# Side-chain edits in a minibinder against a PfkB domain protein

The target was a carbohydrate kinase PfkB domain-containing protein from Micrococcales, of which the sequence here may represent a single domain.

Target sequence: MNVLVVGEALTDIIRTPVGTREHPGGSPANVALGLARLGVSTAFLTALGRDARGDAIAARLVAAGAEVLPESWSLPATSTARARIADDGGASYEFNLAWELPAEVELPAAGHVHIGSVGAFLEPGASRVEELVRRLRPSATVSFDPNLRPDLLGDPATA

Starting minibinder, 64 residues: MYEAELRDPDGRVVATVYLDEDDPRTVLIRTSPDAEPVPVPINDAPGILGILARVAQNEYEARR

Predicted starting complex, target first:
Amino acid sequence: MNVLVVGEALTDIIRTPVGTREHPGGSPANVALGLARLGVSTAFLTALGRDARGDAIAARLVAAGAEVLPESWSLPATSTARARIADDGGASYEFNLAWELPAEVELPAAGHVHIGSVGAFLEPGASRVEELVRRLRPSATVSFDPNLRPDLLGDPATA
Amino acid sequence: MYEAELRDPDGRVVATVYLDEDDPRTVLIRTSPDAEPVPVPINDAPGILGILARVAQNEYEARR
């Protein structure tokens, strides 16, 4: 395994005047997907619910050749990001995010670990990520992508 | 068409990167001249390319 990606996945739910569409998303999930499609041996540790949305996210990654770690099914429901697009093109956003990892995760050997945005700071999972990085740091290089949106940092405005 | 190259320490091209002519929110990445380009969201391309560069550096260091 060349790379282990750790971070959130979510379903983007986009409501426009013409209808509602769902699409798998999340920056760490997009990173894992891109790496797998580029031929990099990639494992992904994320947080999903046992639901159709979680199944769709995992299936997309597996079809690209990524391994989604079994510990990733850790939530009662898959996270969502809801965007409502008004007739005038204005947008509002609502996030329903959870980030949990089990205490015991069997980690593949990897040369590099990439930590995605929300997974680094949202509890309870962030403390698990710190423990995981400490275990891997002696044998793997580590990168962190802080790709944070203002509304995820407690901005009072609902997007 | 404009392209950028990602190279390893030996100067070998690891990836070629260019914008999708039909969608400015998409970056196309190709790891060899005969590979199908992989479309990635523009906001995720820097992370993906940085990881590719790190993997290439690690492989270079392993073969020294």

The site on the target combined helical residues (Ser27, Asn30, Val31, Gly34, Leu35, Arg37, Leu38), strand residues (Val3, His112, His114, Thr141, Ser143) and loop residues (Met1, Val40, Gly111). The starting binder met it with a helix and with residues in and beside its strands. All structures and outcomes were computed, and none was confirmed by experiment. Every edit refers to the binder, and each mutant was made from, and compared with, the best design so far.

## 1. V38N/I48P/L52E

Predicted affinity fell sharply with V38N/I48P/L52E, and no reliable complex was obtained. Binder Val38 had rested against target Arg37 and Leu38, Ile48 against target Val31, and Leu52 lightly against target Leu35, Leu38 and Val40. Polar groups beside this largely nonpolar surface, or a proline disturbing the helix, could each have been responsible.

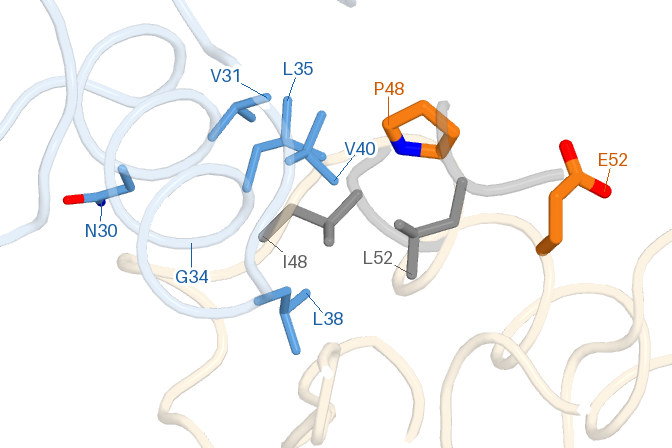
L52E and I48P laid onto the earlier pose near target Val31, Leu35 and Leu38, with old side chains gray, new ones orange and target residues blue. Throughout, dashed lines are the polar contacts of just the one model drawn; the text follows the consensus of the predictions, so the two can differ.

## 2. I51Y/L52M

I51Y/L52M caused a large fall in predicted affinity and left the binding mode uncertain. Binder Ile51 had sat among target Val3, Leu35, His112 and His114. Tyrosine may have been too bulky for that space, although the neighbouring methionine was not tested separately.

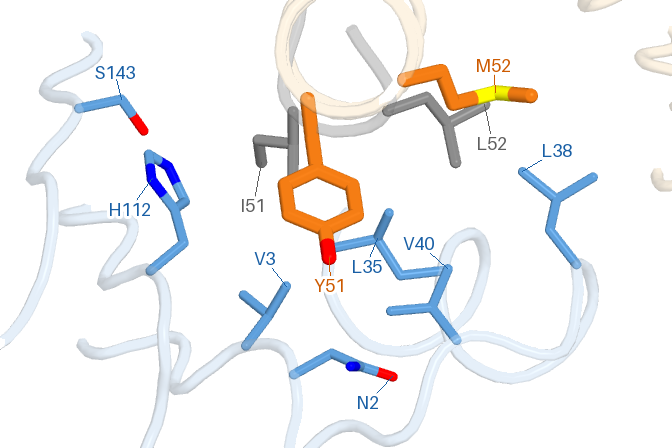
I51Y and L52M with target Val3, Leu35, Leu38 and His112.

## 3. R30K/V55I/N58E

R30K/V55I/N58E left predicted affinity essentially unchanged. The larger Ile55 reached target Met1 and Val40, while Glu58 lay against Met1 and gave up the asparagine's hydrogen bond to target Thr141. Binder position 30 stayed out of contact. Gains and losses may have cancelled, and the starting design was retained.

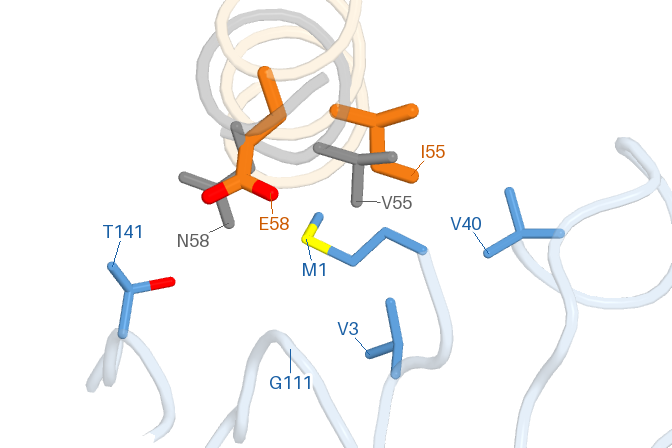
V55I and N58E with target Met1, Val3, Val40 and Thr141.

## 4. N43F/I48V

Predicted affinity held steady with N43F/I48V. Binder Phe43 only grazed target Asn147, where the asparagine had made no lasting contact. Val48, a methylene shorter than isoleucine, still packed against target Val31. Neither edit was kept.

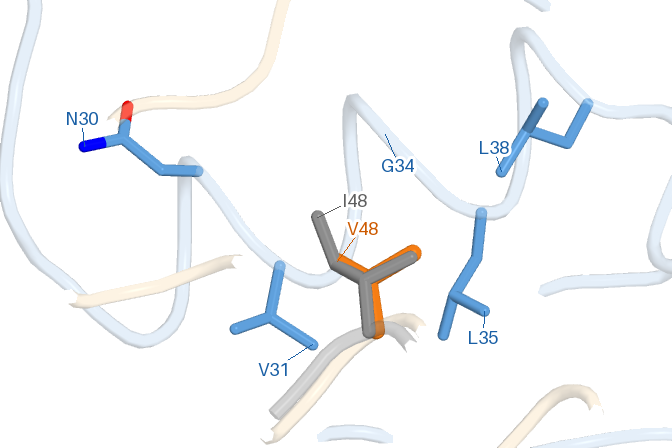
I48V with target Val31, Gly34 and Leu35.

## 5. P41F/I48V/I51E

With P41F/I48V/I51E, predicted affinity fell steeply and the binder could not be placed with confidence. Since Val48 had just been tolerated, the other edits were likelier causes. Glu51 would bring a charge against target Val3 and Leu35, while Phe41 replaced a compact proline close to target Asn30.

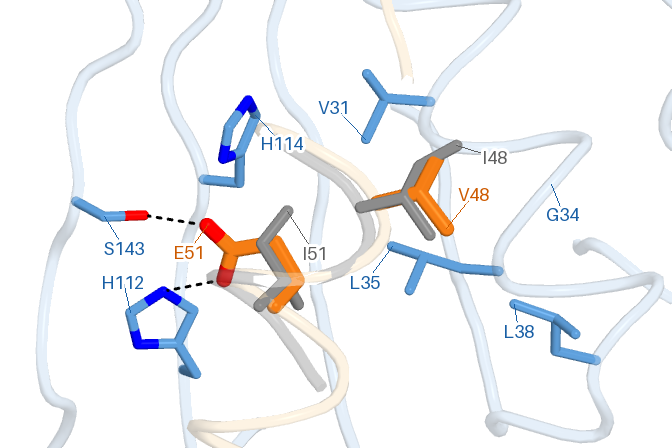
I51E and I48V with target Val31, Leu35, His112 and His114.

## 6. T31M/V38A

T31M/V38A lowered predicted affinity. Binder Met31 still met target Leu38, and Ala38 still met target Arg37 and Leu38, so the contacts offered no clear explanation. Alanine may have covered the target less fully, or flexible methionine may have fitted less well than threonine.

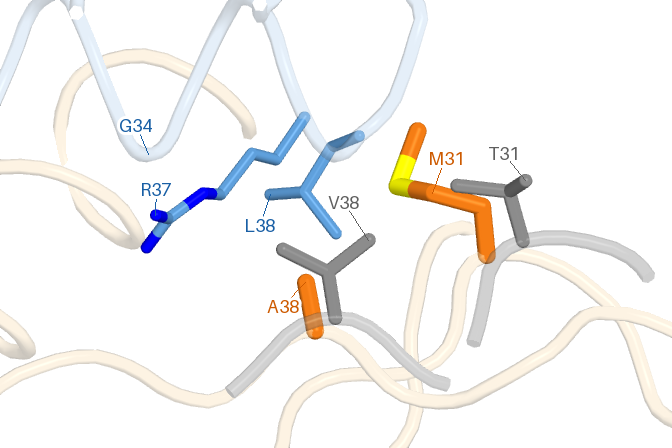
V38A and T31M with target Gly34, Arg37 and Leu38.

## 7. R12N/N43H/I51V

Predicted affinity rose with R12N/N43H/I51V, which became the best design so far. Binder Val51 kept the isoleucine's contacts with target Val3, Leu35, His112 and His114, and His43 formed a backbone hydrogen bond with target Asn147. Binder Asp44 also bonded to Asn147 and packed against target Ser27, and Leu52 settled against target Leu35. Position 12 remained out of contact. A smaller residue at 51 may have let the helix seat better, but no edit could be credited alone.

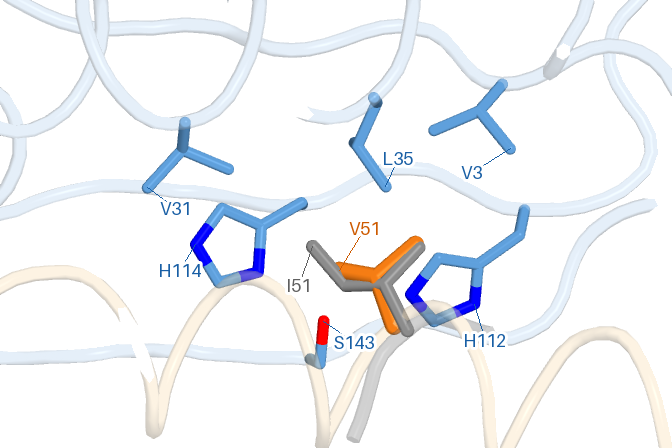
I51V with target Val3, Leu35, His112 and His114.

## 8. H43W/D44I/R54S

A fall in predicted affinity followed H43W/D44I/R54S. Binder Ile44 packed against target Ser27, Asn30 and Val31, but could not reproduce the aspartate's hydrogen bonds to Ser27, Asn30 and Asn147. Trp43 merely brushed Asn147, and the short Ser54 kept target His112 but lost Thr141. New contacts elsewhere, with target Gly34 and Gly111, apparently did not compensate.

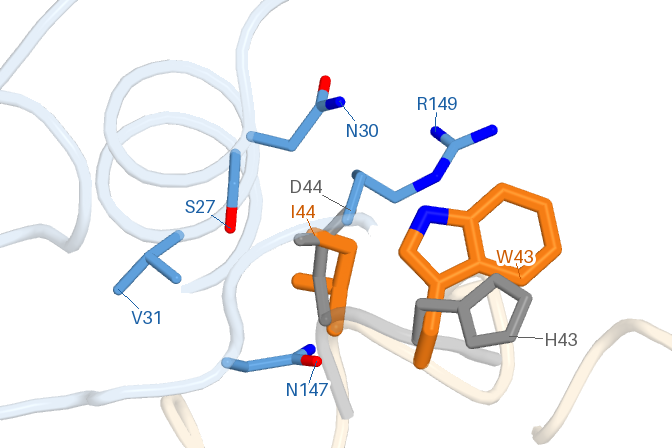
D44I and H43W with target Ser27, Asn30, Val31 and Asn147.

## 9. H43S/E59H

H43S/E59H brought predicted affinity down sharply. Binder Ser43 preserved the backbone hydrogen bond with target Asn147. His59 lost the glutamate's slight contact with target Met1, and binder Asn58 also came away from Met1. These modest changes did not readily explain so large a fall.

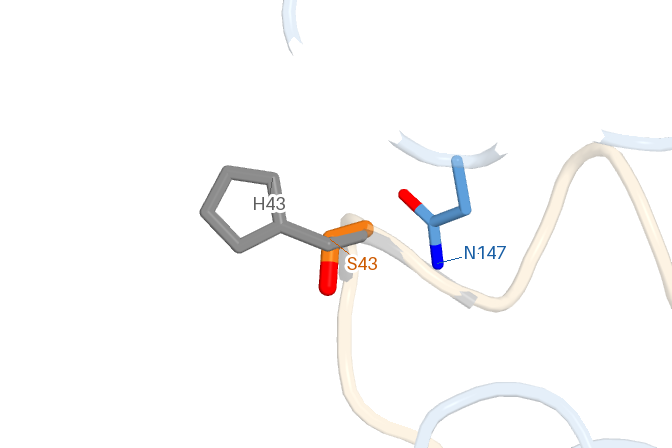
H43S with target Asn147.

## 10. I29D/D44A

Predicted affinity dropped heavily for I29D/D44A, with no dependable model of the complex. Asp29 put a charge where isoleucine had covered target Leu38, and Ala44 removed the carboxylate that bonded to target Ser27, Asn30 and Asn147. Either mismatch might have sufficed.

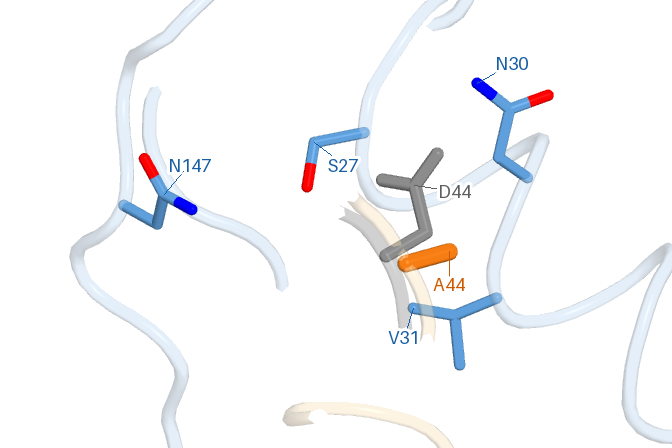
D44A with target Ser27, Asn30 and Asn147.

## 11. Y2R/H43F

Y2R/H43F made no appreciable difference to predicted affinity and was not kept. Binder Phe43 retained the backbone hydrogen bond with target Asn147 and added packing against target Arg149, while position 2 stayed clear of the target. Histidine therefore seemed replaceable at 43.

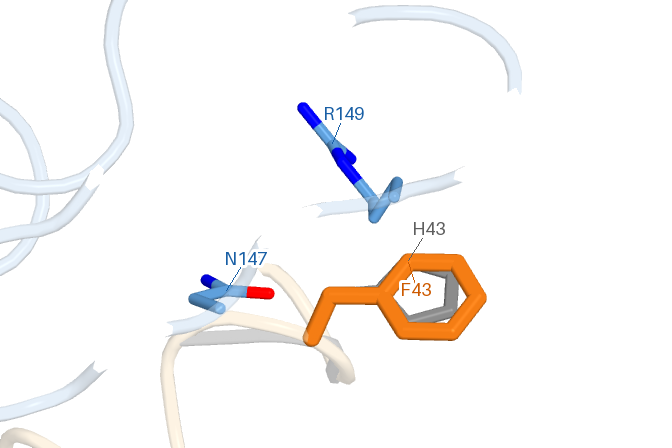
H43F with target Asn147 and Arg149.

## 12. Y2R/H43F/I48V

Y2R/H43F/I48V also left predicted affinity level. Binder Phe43 lay against target Arg149 without the bond to Asn147, Arg2 made no stable contact, and Val48 kept target Val31. Because only I48V separated this mutant from the previous one, valine and isoleucine appeared interchangeable in this setting. The edits were set aside.

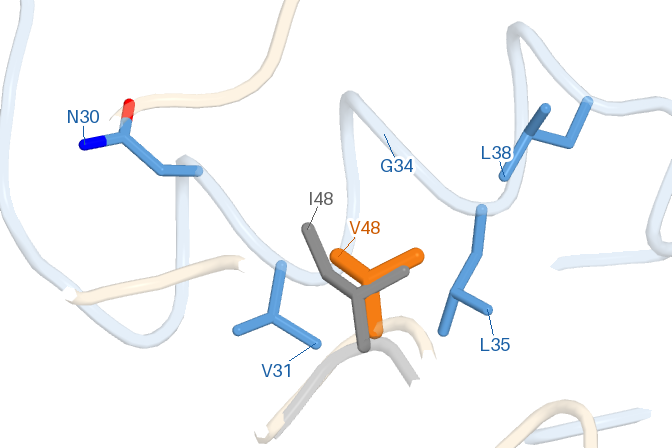
I48V with target Asn30, Val31 and Leu35.

## 13. I29P/I48H/E59R

A large fall in predicted affinity accompanied I29P/I48H/E59R, and the binder's position was unresolved. Pro29 could have distorted the strand that met target Leu38, and His48 introduced a polar ring where isoleucine had met target Val31. Arg59 reversed a charge near target Met1. Their effects could not be separated.

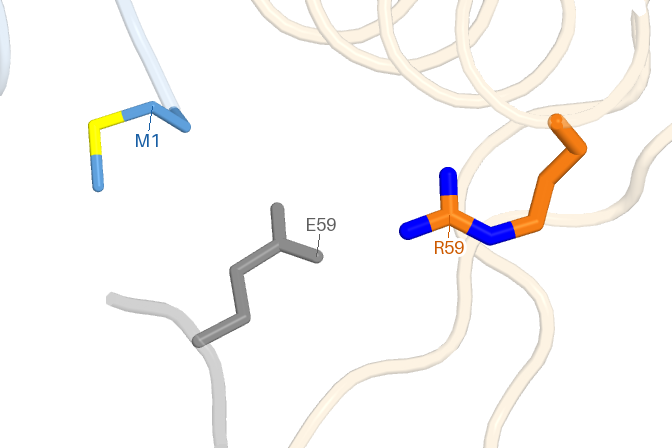
E59R laid onto the earlier pose near target Met1.

## 14. H43R/D44E/I48A

Predicted affinity fell with H43R/D44E/I48A. Binder Glu44 still bonded to target Ser27 and Asn30 and reached Val31, but neither it nor Arg43 kept a hydrogen bond with target Asn147. Ala48 only skimmed target Val31 and Leu35, suggesting that a methyl group was too small to replace the isoleucine's packing.

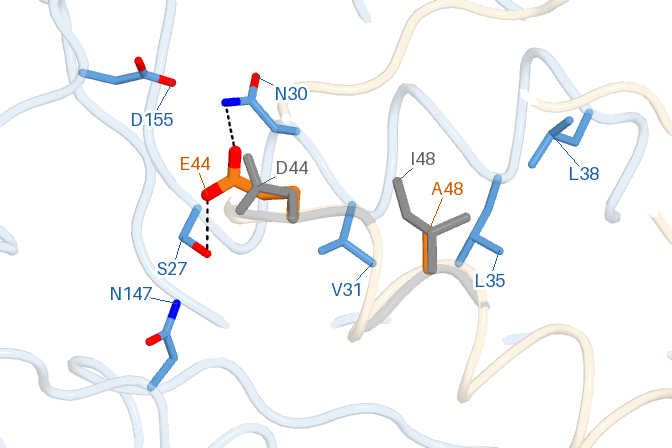
D44E and I48A with target Ser27, Asn30, Val31 and Asn147.

## 15. D44Y/L52K/R54H

D44Y/L52K/R54H reduced predicted affinity greatly and gave no trustworthy pose. Tyr44 put a large ring in place of the aspartate bonded to target Ser27 and Asn30, and Lys52 brought a charge towards target Leu35. His54 shortened the side chain that had lain against target His112 and Thr141. Any of these could have contributed.

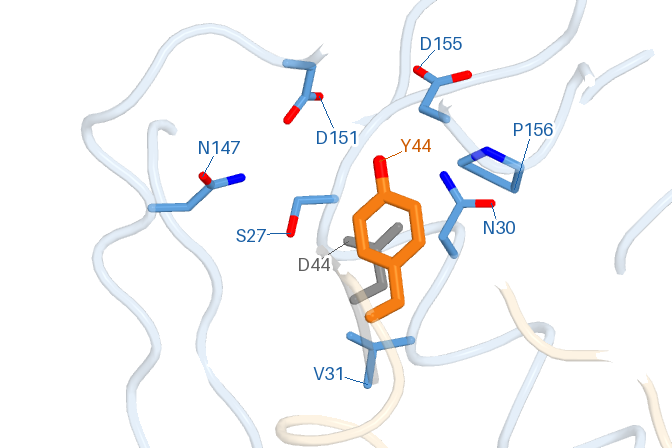
D44Y with target Ser27, Asn30 and Asn147.

## 16. E5P/I48V

E5P/I48V raised predicted affinity, and both edits were carried into the new best design so far. Binder Val48 packed against target Val31 as isoleucine had, and position 5, in the first strand, touched the target neither before nor after. The contacts did not explain the rise. Since I48V had seemed neutral earlier, proline may have acted through the binder's fold, but it was never tested alone.

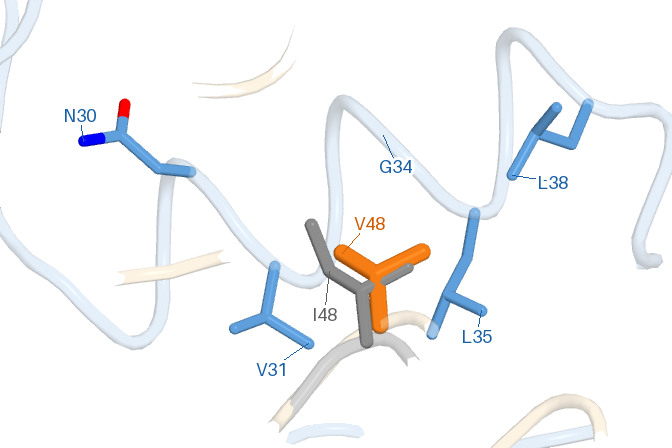
I48V with target Val31, Gly34, Leu35 and Leu38.

## 17. P41I/E59V

Predicted affinity fell far with P41I/E59V, and no convincing complex emerged. Binder Pro41 and Glu59 had made only glancing contacts, with target Asn30 and Met1 respectively. Their importance may have been structural, since proline constrains the backbone just before the helix, and glutamate generally suits a helix better than valine does.

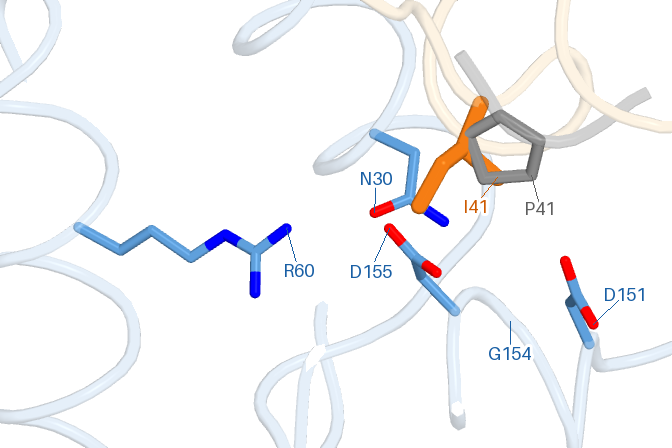
P41I laid onto the earlier pose near target Asn30, Asp151 and Asp155.

## 18. R54M/N58F

R54M/N58F led to a fall in predicted affinity. Binder Met54 kept the arginine's packing against target His112 and Thr141, and Phe58 stayed against target Met1 but lost the hydrogen bond to Thr141. Binder Val48 gained target Gly34, while Leu52 lost target Leu35. The missing bond was probably not the whole cause, as the mutant carrying N58E had lost it without penalty.

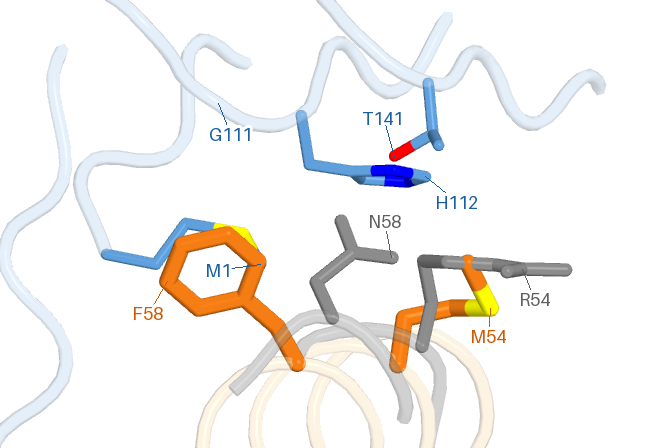
R54M and N58F with target Met1, His112 and Thr141.

## 19. D44E/V48I/E59A

D44E/V48I/E59A produced a steep fall in predicted affinity. Binder Glu44 bonded to target Ser27 but no longer to Asn30, perhaps because the longer side chain misplaced its carboxylate. Ile48 still met target Val31, and Ala59 still grazed target Met1. The contacts accounted only partly for the size of the fall.

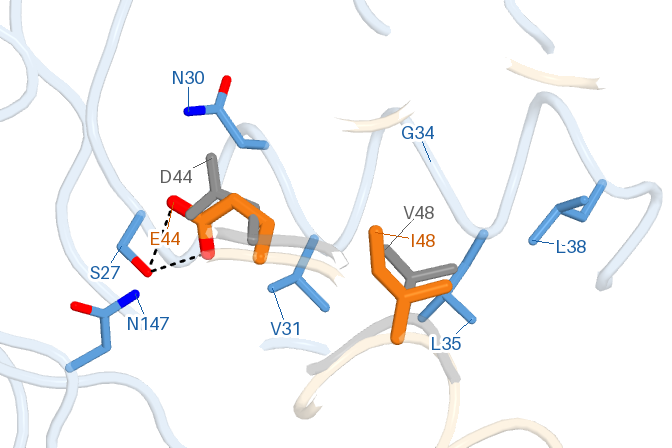
D44E and V48I with target Ser27, Asn30 and Val31.

## The best design and the target's preferences

The best design overall was mutant 16, which carried E5P/R12N/N43H/I48V/I51V. Its predicted affinity exceeded that of the starting design, and its interface was modelled with confidence.

Final sequence: MYEAPLRDPDGNVVATVYLDEDDPRTVLIRTSPDAEPVPVPIHDAPGVLGVLARVAQNEYEARR

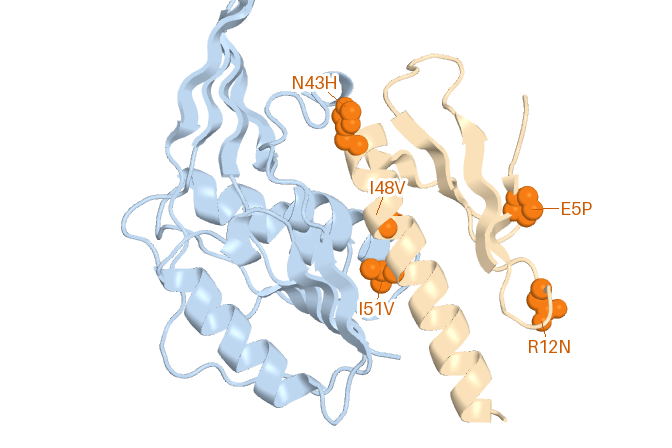
The final complex, with the target pale blue, the binder pale orange and the side chains that differ from the start as orange spheres.

The predictions favored compact, branched, nonpolar side chains at the centre of the binder's helix: valine or isoleucine at 48 against target Val31, Val51 among target Val3, Leu35, His112 and His114, and Leu52 against target Leu35. Binder Ile29, Thr31 and Val38 completed the surface by covering target Leu38, with Val38 also meeting target Arg37.

Polar residues were favored at either end of this surface. Binder Asp44 bonded to target Ser27 and Asn30, and every mutant that replaced it, even with glutamate, had lower predicted affinity. At the other end, binder Arg54 lay against target His112 and Thr141, Asn58 bonded to Thr141, and both Val55 and Asn58 met target Met1. Binder position 43 accepted histidine or phenylalanine, and its bond with target Asn147 was not a steady feature of the final interface.

The predictions argued against charges or prolines in the nonpolar contact surface, large rings at 48 or 51, and trimming 38 or 48 to alanine. They also favored leaving binder Pro41 and Glu59 in place despite their slight contacts. Because every mutant combined edits, these preferences remain inferences from recurring patterns.